Biochemist: The target is the MGS-like domain of the carbamoyl phosphate synthase large chain from Macrococcus caseolyticus: LQVKDHGTVLITVADKDKAEALGLAKRFHEVGYRIMATSGTAKLLKENDIPVVEVSKIGNEFNLLDVIRDGHVQIVINTMTKGKQIERDGFQIRRDSVDNGVPCLTSLDTARALLEVIESMTFNMNQM

The starting binder is a nanobody: EVQLVESGGGLVQAGGSLRLSCVASGITISDNWLAWYRQPPGNERDWVATIFLGLTSYADSVKGRFTVSRDNAKNTLYLQMNSLEPEDTATYYCWDEDSRIWGQGTLVTVSS

How does it sit on the target?

Structural biologist: All structures and binding effects here are predicted; none are measured. Numbering is sequential along each chain, not an antibody scheme.

In the binder's CDR2, Thr50, Phe52, Leu53 and Leu55 cover a patch formed by target Met36, Val53, Phe62 and His72, while Ser57 hydrogen-bonds to the backbone of target Val52. CDR1 Trp33 lies against target Arg34, Met36 and Val53, and framework Trp47 against target Ile50 and Pro51. In CDR3, Glu97 rests on target Arg34, and Asp98 forms a salt bridge with it. Each step is compared with the reference, meaning the best design so far.

Biochemist: Is the binder predicted to bind better with Phe52Leu?

Structural biologist: No, worse. The CDR2 ring sits against target Met36 and His72, and with leucine the binder cannot be placed reliably. Leucine is also hydrophobic, so the ring's size or flatness may be what counts.

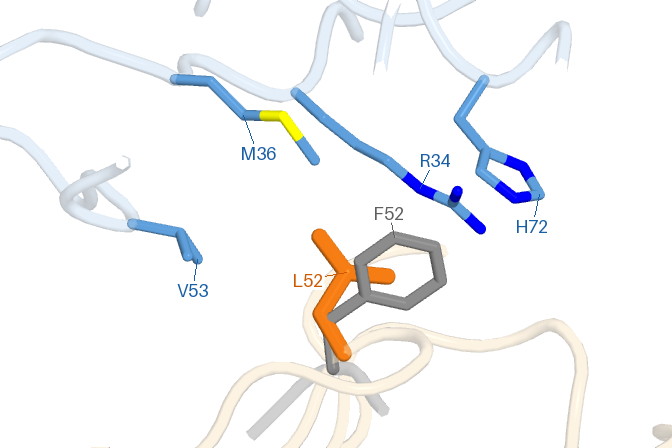
Binder Phe52Leu near target Arg34, Met36, Val53 and His72, with the old side chain gray, the new one orange and target residues blue. Only one of the repeated predictions is pictured each time, with dashes for its possible hydrogen bonds; the description keeps to bonds found in a majority of the models.

Biochemist: Does Arg100Lys, in CDR3, strengthen the modelled binding?

Structural biologist: No, it stays about the same, so arginine remains. It only grazes target Asp5, His6, Val31 and Gly32, and lysine still brushes His6 and Gly32. Binder Lys63 comes near the like-charged target Lys46, but overall this conservative swap at the margin seems to matter little.

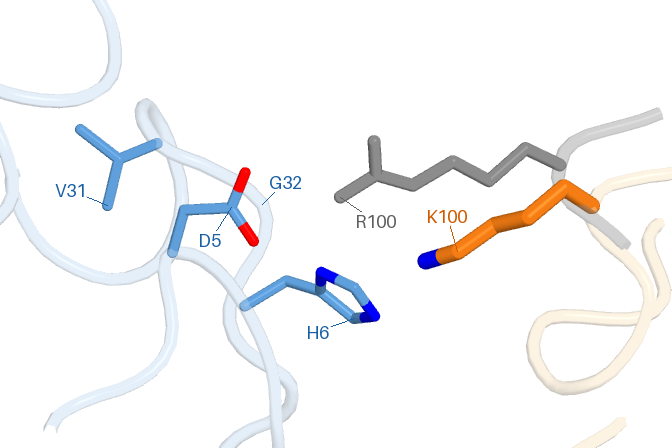
Binder Arg100Lys near target Asp5, His6, Val31 and Gly32.

Biochemist: Is predicted binding preserved in the Leu53Gly variant?

Structural biologist: No, it's reduced. This CDR2 leucine leans on target His72, and with glycine no dependable binding arrangement emerges. Losing the side chain and loosening the loop could both contribute.

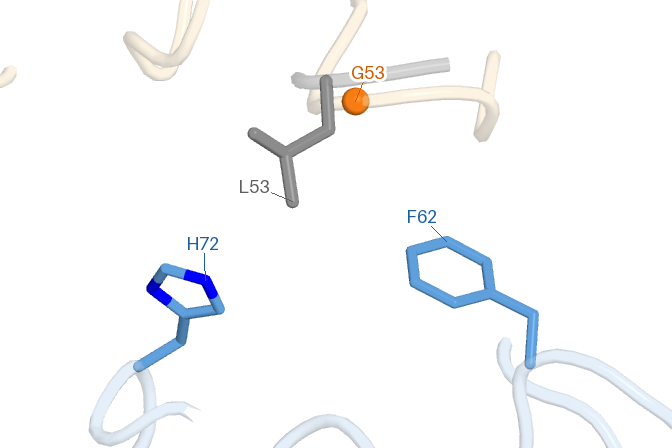
Binder Leu53Gly beside target Phe62 and His72.

Biochemist: What happens to computed affinity with Leu55Phe, also in CDR2?

Structural biologist: It falls. Leucine fits against target Val53 and Phe62, whereas phenylalanine leaves the binder's placement uncertain. An aromatic neighbour might seem inviting, but a larger, rigid ring may not fit there.

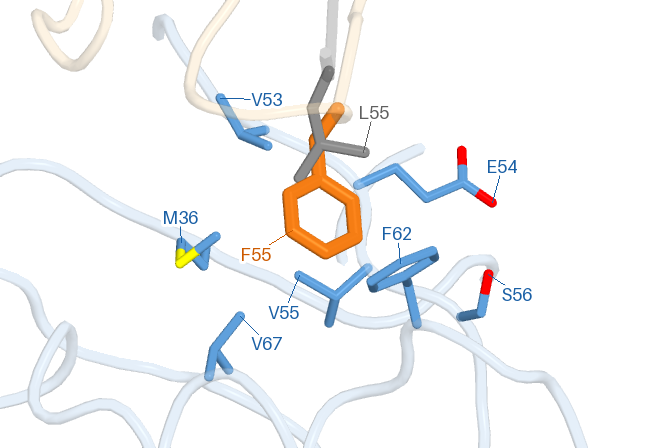
Binder Leu55Phe among target residues including Met36, Val53, Val55 and Phe62.

Biochemist: Is the binder expected to bind better with Ser57Val?

Structural biologist: No, far worse. The CDR2 serine hydrogen-bonds to the backbone of target Val52, and the valine variant yields no trustworthy complex. Exposed backbone offers polar partners, which a branched, nonpolar side chain probably crowds without satisfying.

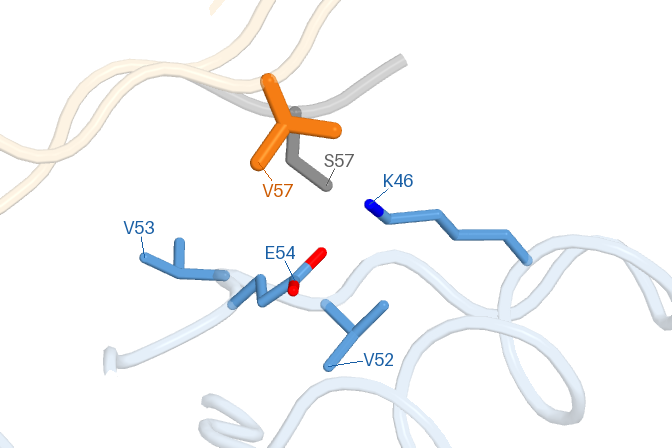
Binder Ser57Val near target Lys46, Val52, Val53 and Glu54.

Biochemist: Does Tyr58Glu strengthen predicted binding?

Structural biologist: Yes, it does, and this variant becomes the reference. Both side chains at this CDR2 position only skim target Lys46, so the contacts don't explain the gain. A longer-range attraction between glutamate and that lysine is one possibility.

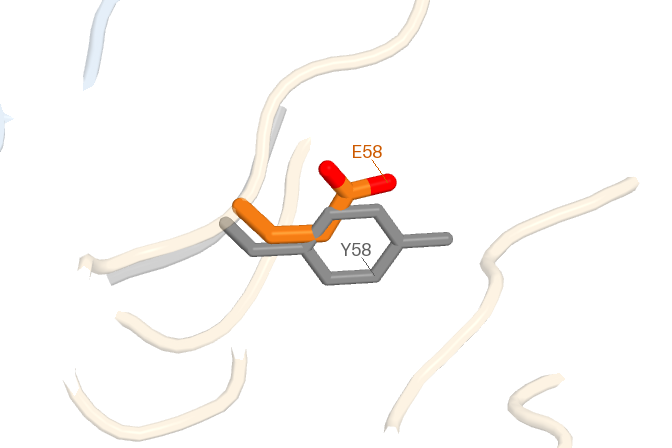
Binder Tyr58Glu, with no target residue close enough to be drawn.

Biochemist: Is modelled binding preserved with Leu53Pro?

Structural biologist: No, it's greatly reduced. Leucine supplies a contact with target His72, and with proline there is no convincing fit. Proline restricts the backbone and lacks an amide hydrogen, so it may distort CDR2 as well as shortening the side chain's reach.

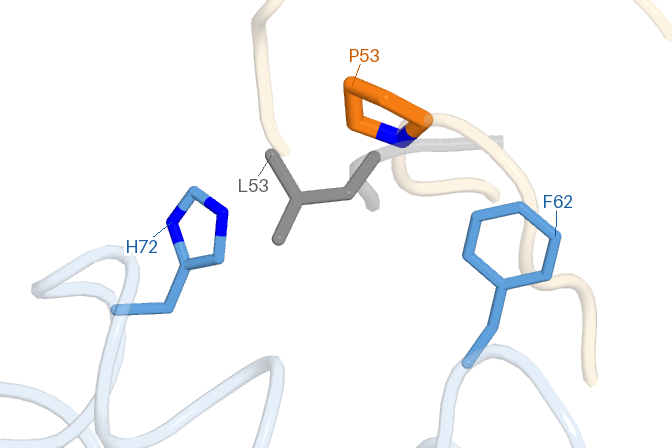
Binder Leu53Pro beside target Phe62 and His72.

Biochemist: What happens to predicted affinity when Phe52Val is introduced?

Structural biologist: It falls sharply. Without the ring against target Met36 and His72, the binder's position is again unresolved. Valine is smaller even than leucine, which supports the idea that this site needs a broad side chain.

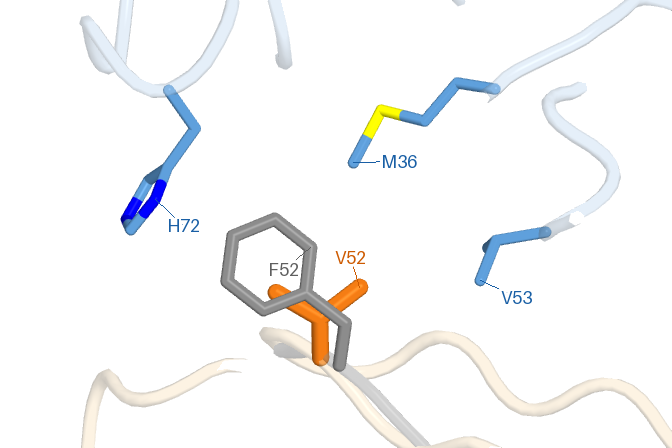
Binder Phe52Val near target Met36, Val53 and His72.

Biochemist: Is the binder predicted to bind better with Leu53Tyr, Gly54Tyr and Glu97Ile together?

Structural biologist: No, worse, so the reference still carries only Tyr58Glu. Binder Tyr53 keeps the contact with target His72, and Ile97 the one with target Arg34. Where glycine has no steady partner, Tyr54 reaches target Phe62, Val67 and His72 and hydrogen-bonds to Asp70. Binder Trp33 trades target Met36 for Ile35, while binder Leu55 picks up Met36 and binder Trp95 meets target His29. These contacts don't explain the decline, and no single edit can be blamed.

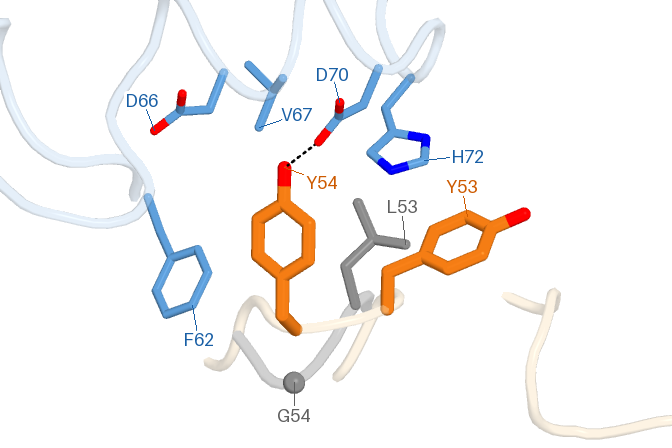
Binder Gly54Tyr and Leu53Tyr near target Phe62, Asp66, Val67, Asp70 and His72.

Biochemist: Does combining Leu53Tyr, Gly54Tyr and Ser57Asp strengthen computed binding?

Structural biologist: Yes, greatly, and all three join the reference. Binder Tyr53 stays on target His72. Binder Tyr54 nestles against target Phe62, Val67, Asp70 and His72, hydrogen-bonding to Asp70 and the backbones of Asp66 and Val67.

Binder Asp57 exchanges serine's bond to the target's Val52 backbone for one to the Glu54 backbone. It also touches target Val53 and forms a salt bridge with Lys46, which may offset the nearby negative charge of Glu54.

The whole binder shifts: its Trp33 leaves target Met36 for Pro51 and Val52, its Phe52 gains target Arg34, and its Trp47 and Thr50 lose target Pro51 and Val53, respectively. This step alone cannot divide the credit.

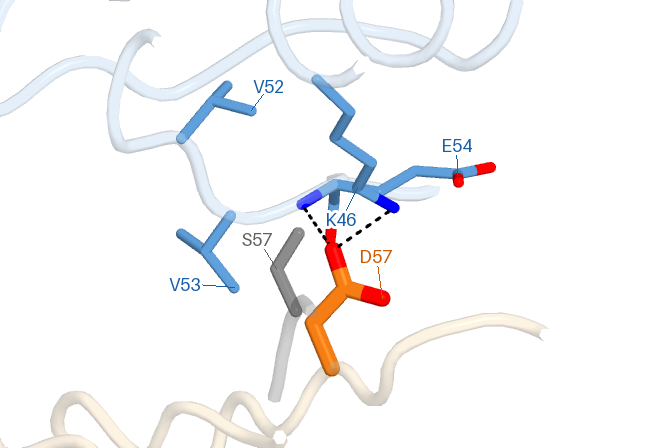
Binder Ser57Asp near target Lys46, Val52, Val53 and Glu54.

Biochemist: Is predicted binding preserved in the Glu97Gly variant?

Structural biologist: Yes, essentially preserved, and the reference stays. In the shifted arrangement, this CDR3 glutamate hydrogen-bonds to target His29. Glycine makes no lasting contact, but binder Trp95 settles against target His29 and Pro51. Perhaps the hydrogen bond is worth little, or the tryptophan compensates.

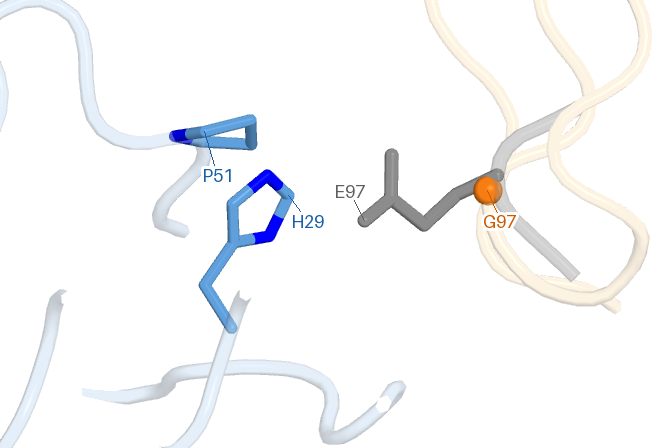
Binder Glu97Gly beside target His29 and Pro51.

Biochemist: What happens to modelled affinity with Tyr54Phe?

Structural biologist: It falls steeply, although only a hydroxyl is removed. The hydrogen bonds to target Asp66, Val67 and Asp70 disappear, and the ring retains only Phe62. Binder Trp33 also loses target Pro51, and binder Asp57 loses target Val53. The hydroxyl probably anchors the ring where it can pack well.

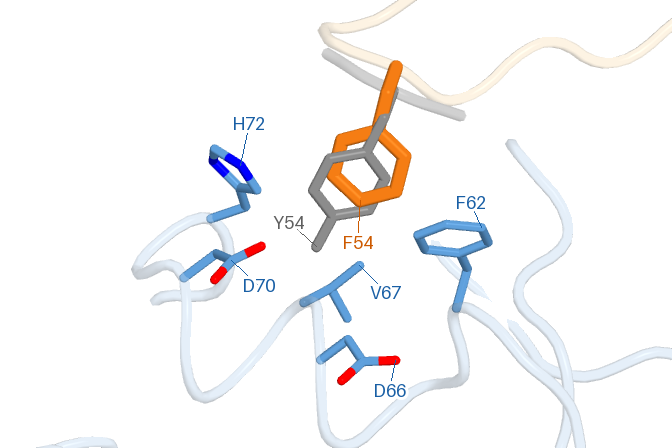
Binder Tyr54Phe near target Phe62, Asp66, Val67, Asp70 and His72.

Biochemist: Is the binder expected to bind better with Glu97Ile alone added to the reference?

Structural biologist: Yes, better, and the edit is kept. Isoleucine lies against target His29 in place of the hydrogen bond, while binder Phe52 gains target Val53 and binder Trp95 gains target Pro51. Nonpolar packing seems to offer more here than either glutamate or glycine does.

This design differs from the earlier Leu53Tyr, Gly54Tyr and Glu97Ile variant only by Ser57Asp, yet fares much better. That isolates a contribution from Asp57 in this setting.

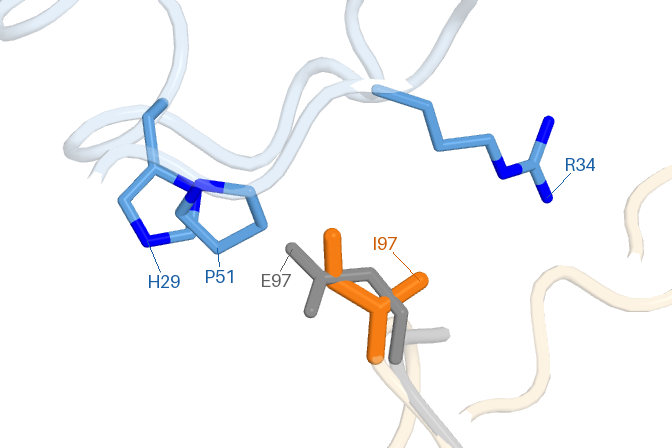
Binder Glu97Ile near target His29, Arg34 and Pro51.

Biochemist: Does Tyr53Phe strengthen predicted binding?

Structural biologist: No, it stays about the same, so tyrosine remains. Either ring rests on target His72. Unlike the hydroxyl of neighbouring binder Tyr54, this one appears dispensable.

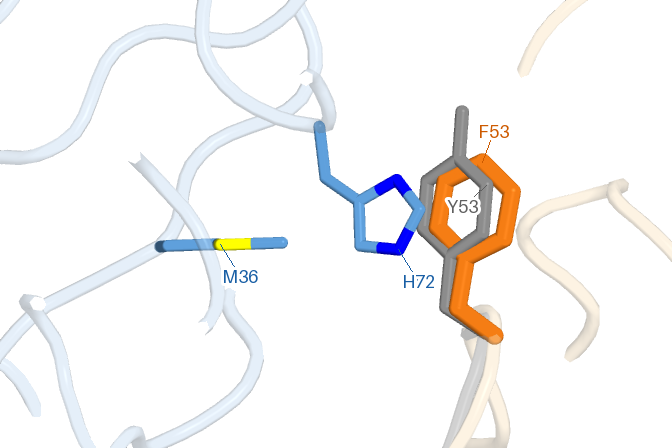
Binder Tyr53Phe beside target Met36 and His72.

Biochemist: Is computed binding preserved with Phe52Ile, Tyr53Thr and Asp98Leu?

Structural biologist: No, it's greatly reduced, and the complex is too uncertain to read contacts from. In the reference, binder Phe52 spans target Thr8, Arg34, Met36 and Val53, binder Tyr53 covers target His72, and binder Asp98 pairs with target Arg34. Two rings and a charge go at once, so their costs cannot be separated.

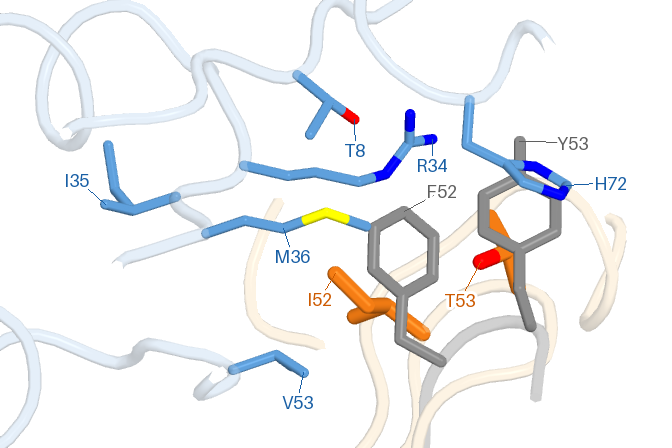
Binder Phe52Ile and Tyr53Thr among target residues including Thr8, Arg34, Met36, Val53 and His72.

Biochemist: What happens to predicted affinity with Phe52Asn, Tyr53Phe and Ile97Leu?

Structural biologist: It drops a long way. Binder Asn52 keeps only target Val53, binder Phe53 stays on target His72, and binder Leu97 meets target Arg34 and Pro51 instead of His29. Binder Trp33 slips back to target Met36, and binder Tyr54 loses its bond to the target's Asp66 backbone. Since Tyr53Phe alone is neutral and other replacements of Phe52 do poorly, the small, polar asparagine is the likeliest cause, though Ile97Leu may contribute.

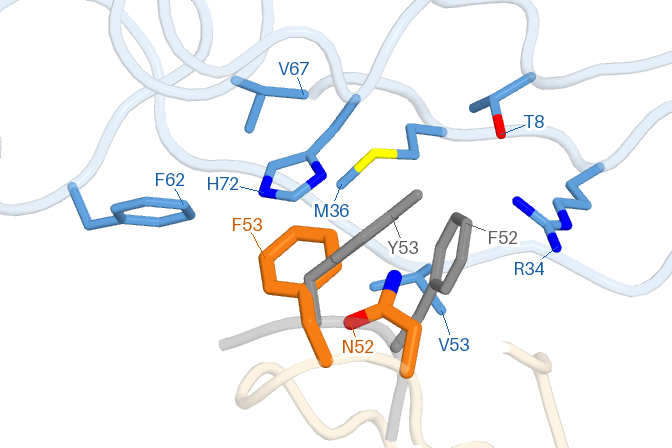
Binder Phe52Asn and Tyr53Phe among target residues including Thr8, Arg34, Met36, Val53 and His72.

Biochemist: Is the binder predicted to bind better with just Tyr53Thr?

Structural biologist: No, worse, and the reference stands. Threonine still touches target His72, while the contact with target Val53 passes from binder Phe52 to Thr50. A short, branched side chain probably covers the histidine less well than a ring does.

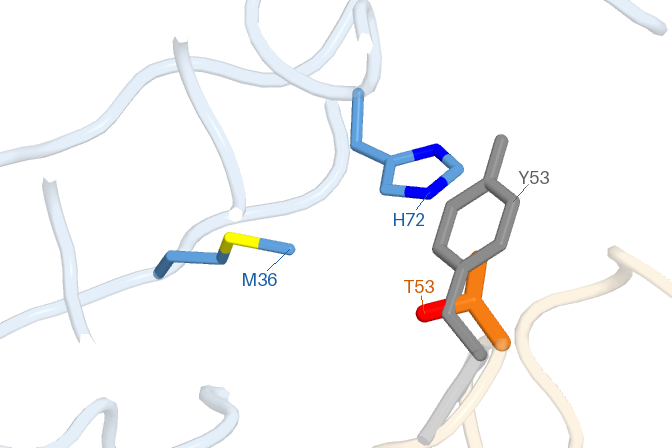
Binder Tyr53Thr beside target Met36 and His72.

Biochemist: Which design comes out best overall?

Structural biologist: The one carrying Leu53Tyr, Gly54Tyr, Ser57Asp, Tyr58Glu and Glu97Ile. It is predicted to bind far better than the starting design, and its interface is modelled with confidence.

Its sequence is: EVQLVESGGGLVQAGGSLRLSCVASGITISDNWLAWYRQPPGNERDWVATIFYYLTDEADSVKGRFTVSRDNAKNTLYLQMNSLEPEDTATYYCWDIDSRIWGQGTLVTVSS

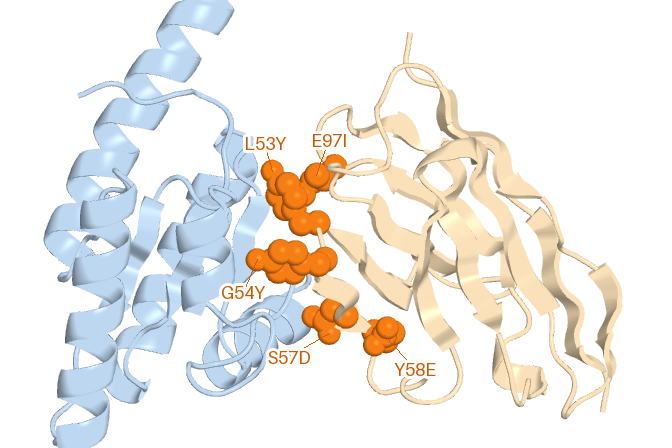
The whole final complex, with the target pale blue, the binder pale orange and side chains that differ from the start as orange spheres.

Biochemist: So what does this target want from a binder?

Structural biologist: The predictions favor an interface carried by CDR2. They call for phenylalanine at binder position 52, over target Thr8, Arg34, Met36 and Val53, and tyrosine or phenylalanine at 53, against target His72. At 54 they favor tyrosine, whose ring meets target Phe62 and whose hydroxyl appears to secure the bonds around target Asp66, Val67 and Asp70. Leucine suits 55. Alongside those rings, aspartate at 57 engages target Lys46 and the Glu54 backbone, and glutamate helps at 58 for less clear reasons.

In CDR3, they favor isoleucine at 97, against target His29. Binder Asp98 and CDR1 Trp33 hold on to target Arg34 in both the starting and final designs, though neither is tested alone.

The predictions argue against replacing the ring at binder position 52 with something smaller, and against glycine, proline or threonine at 53, phenylalanine at 54 or 55, and valine at 57.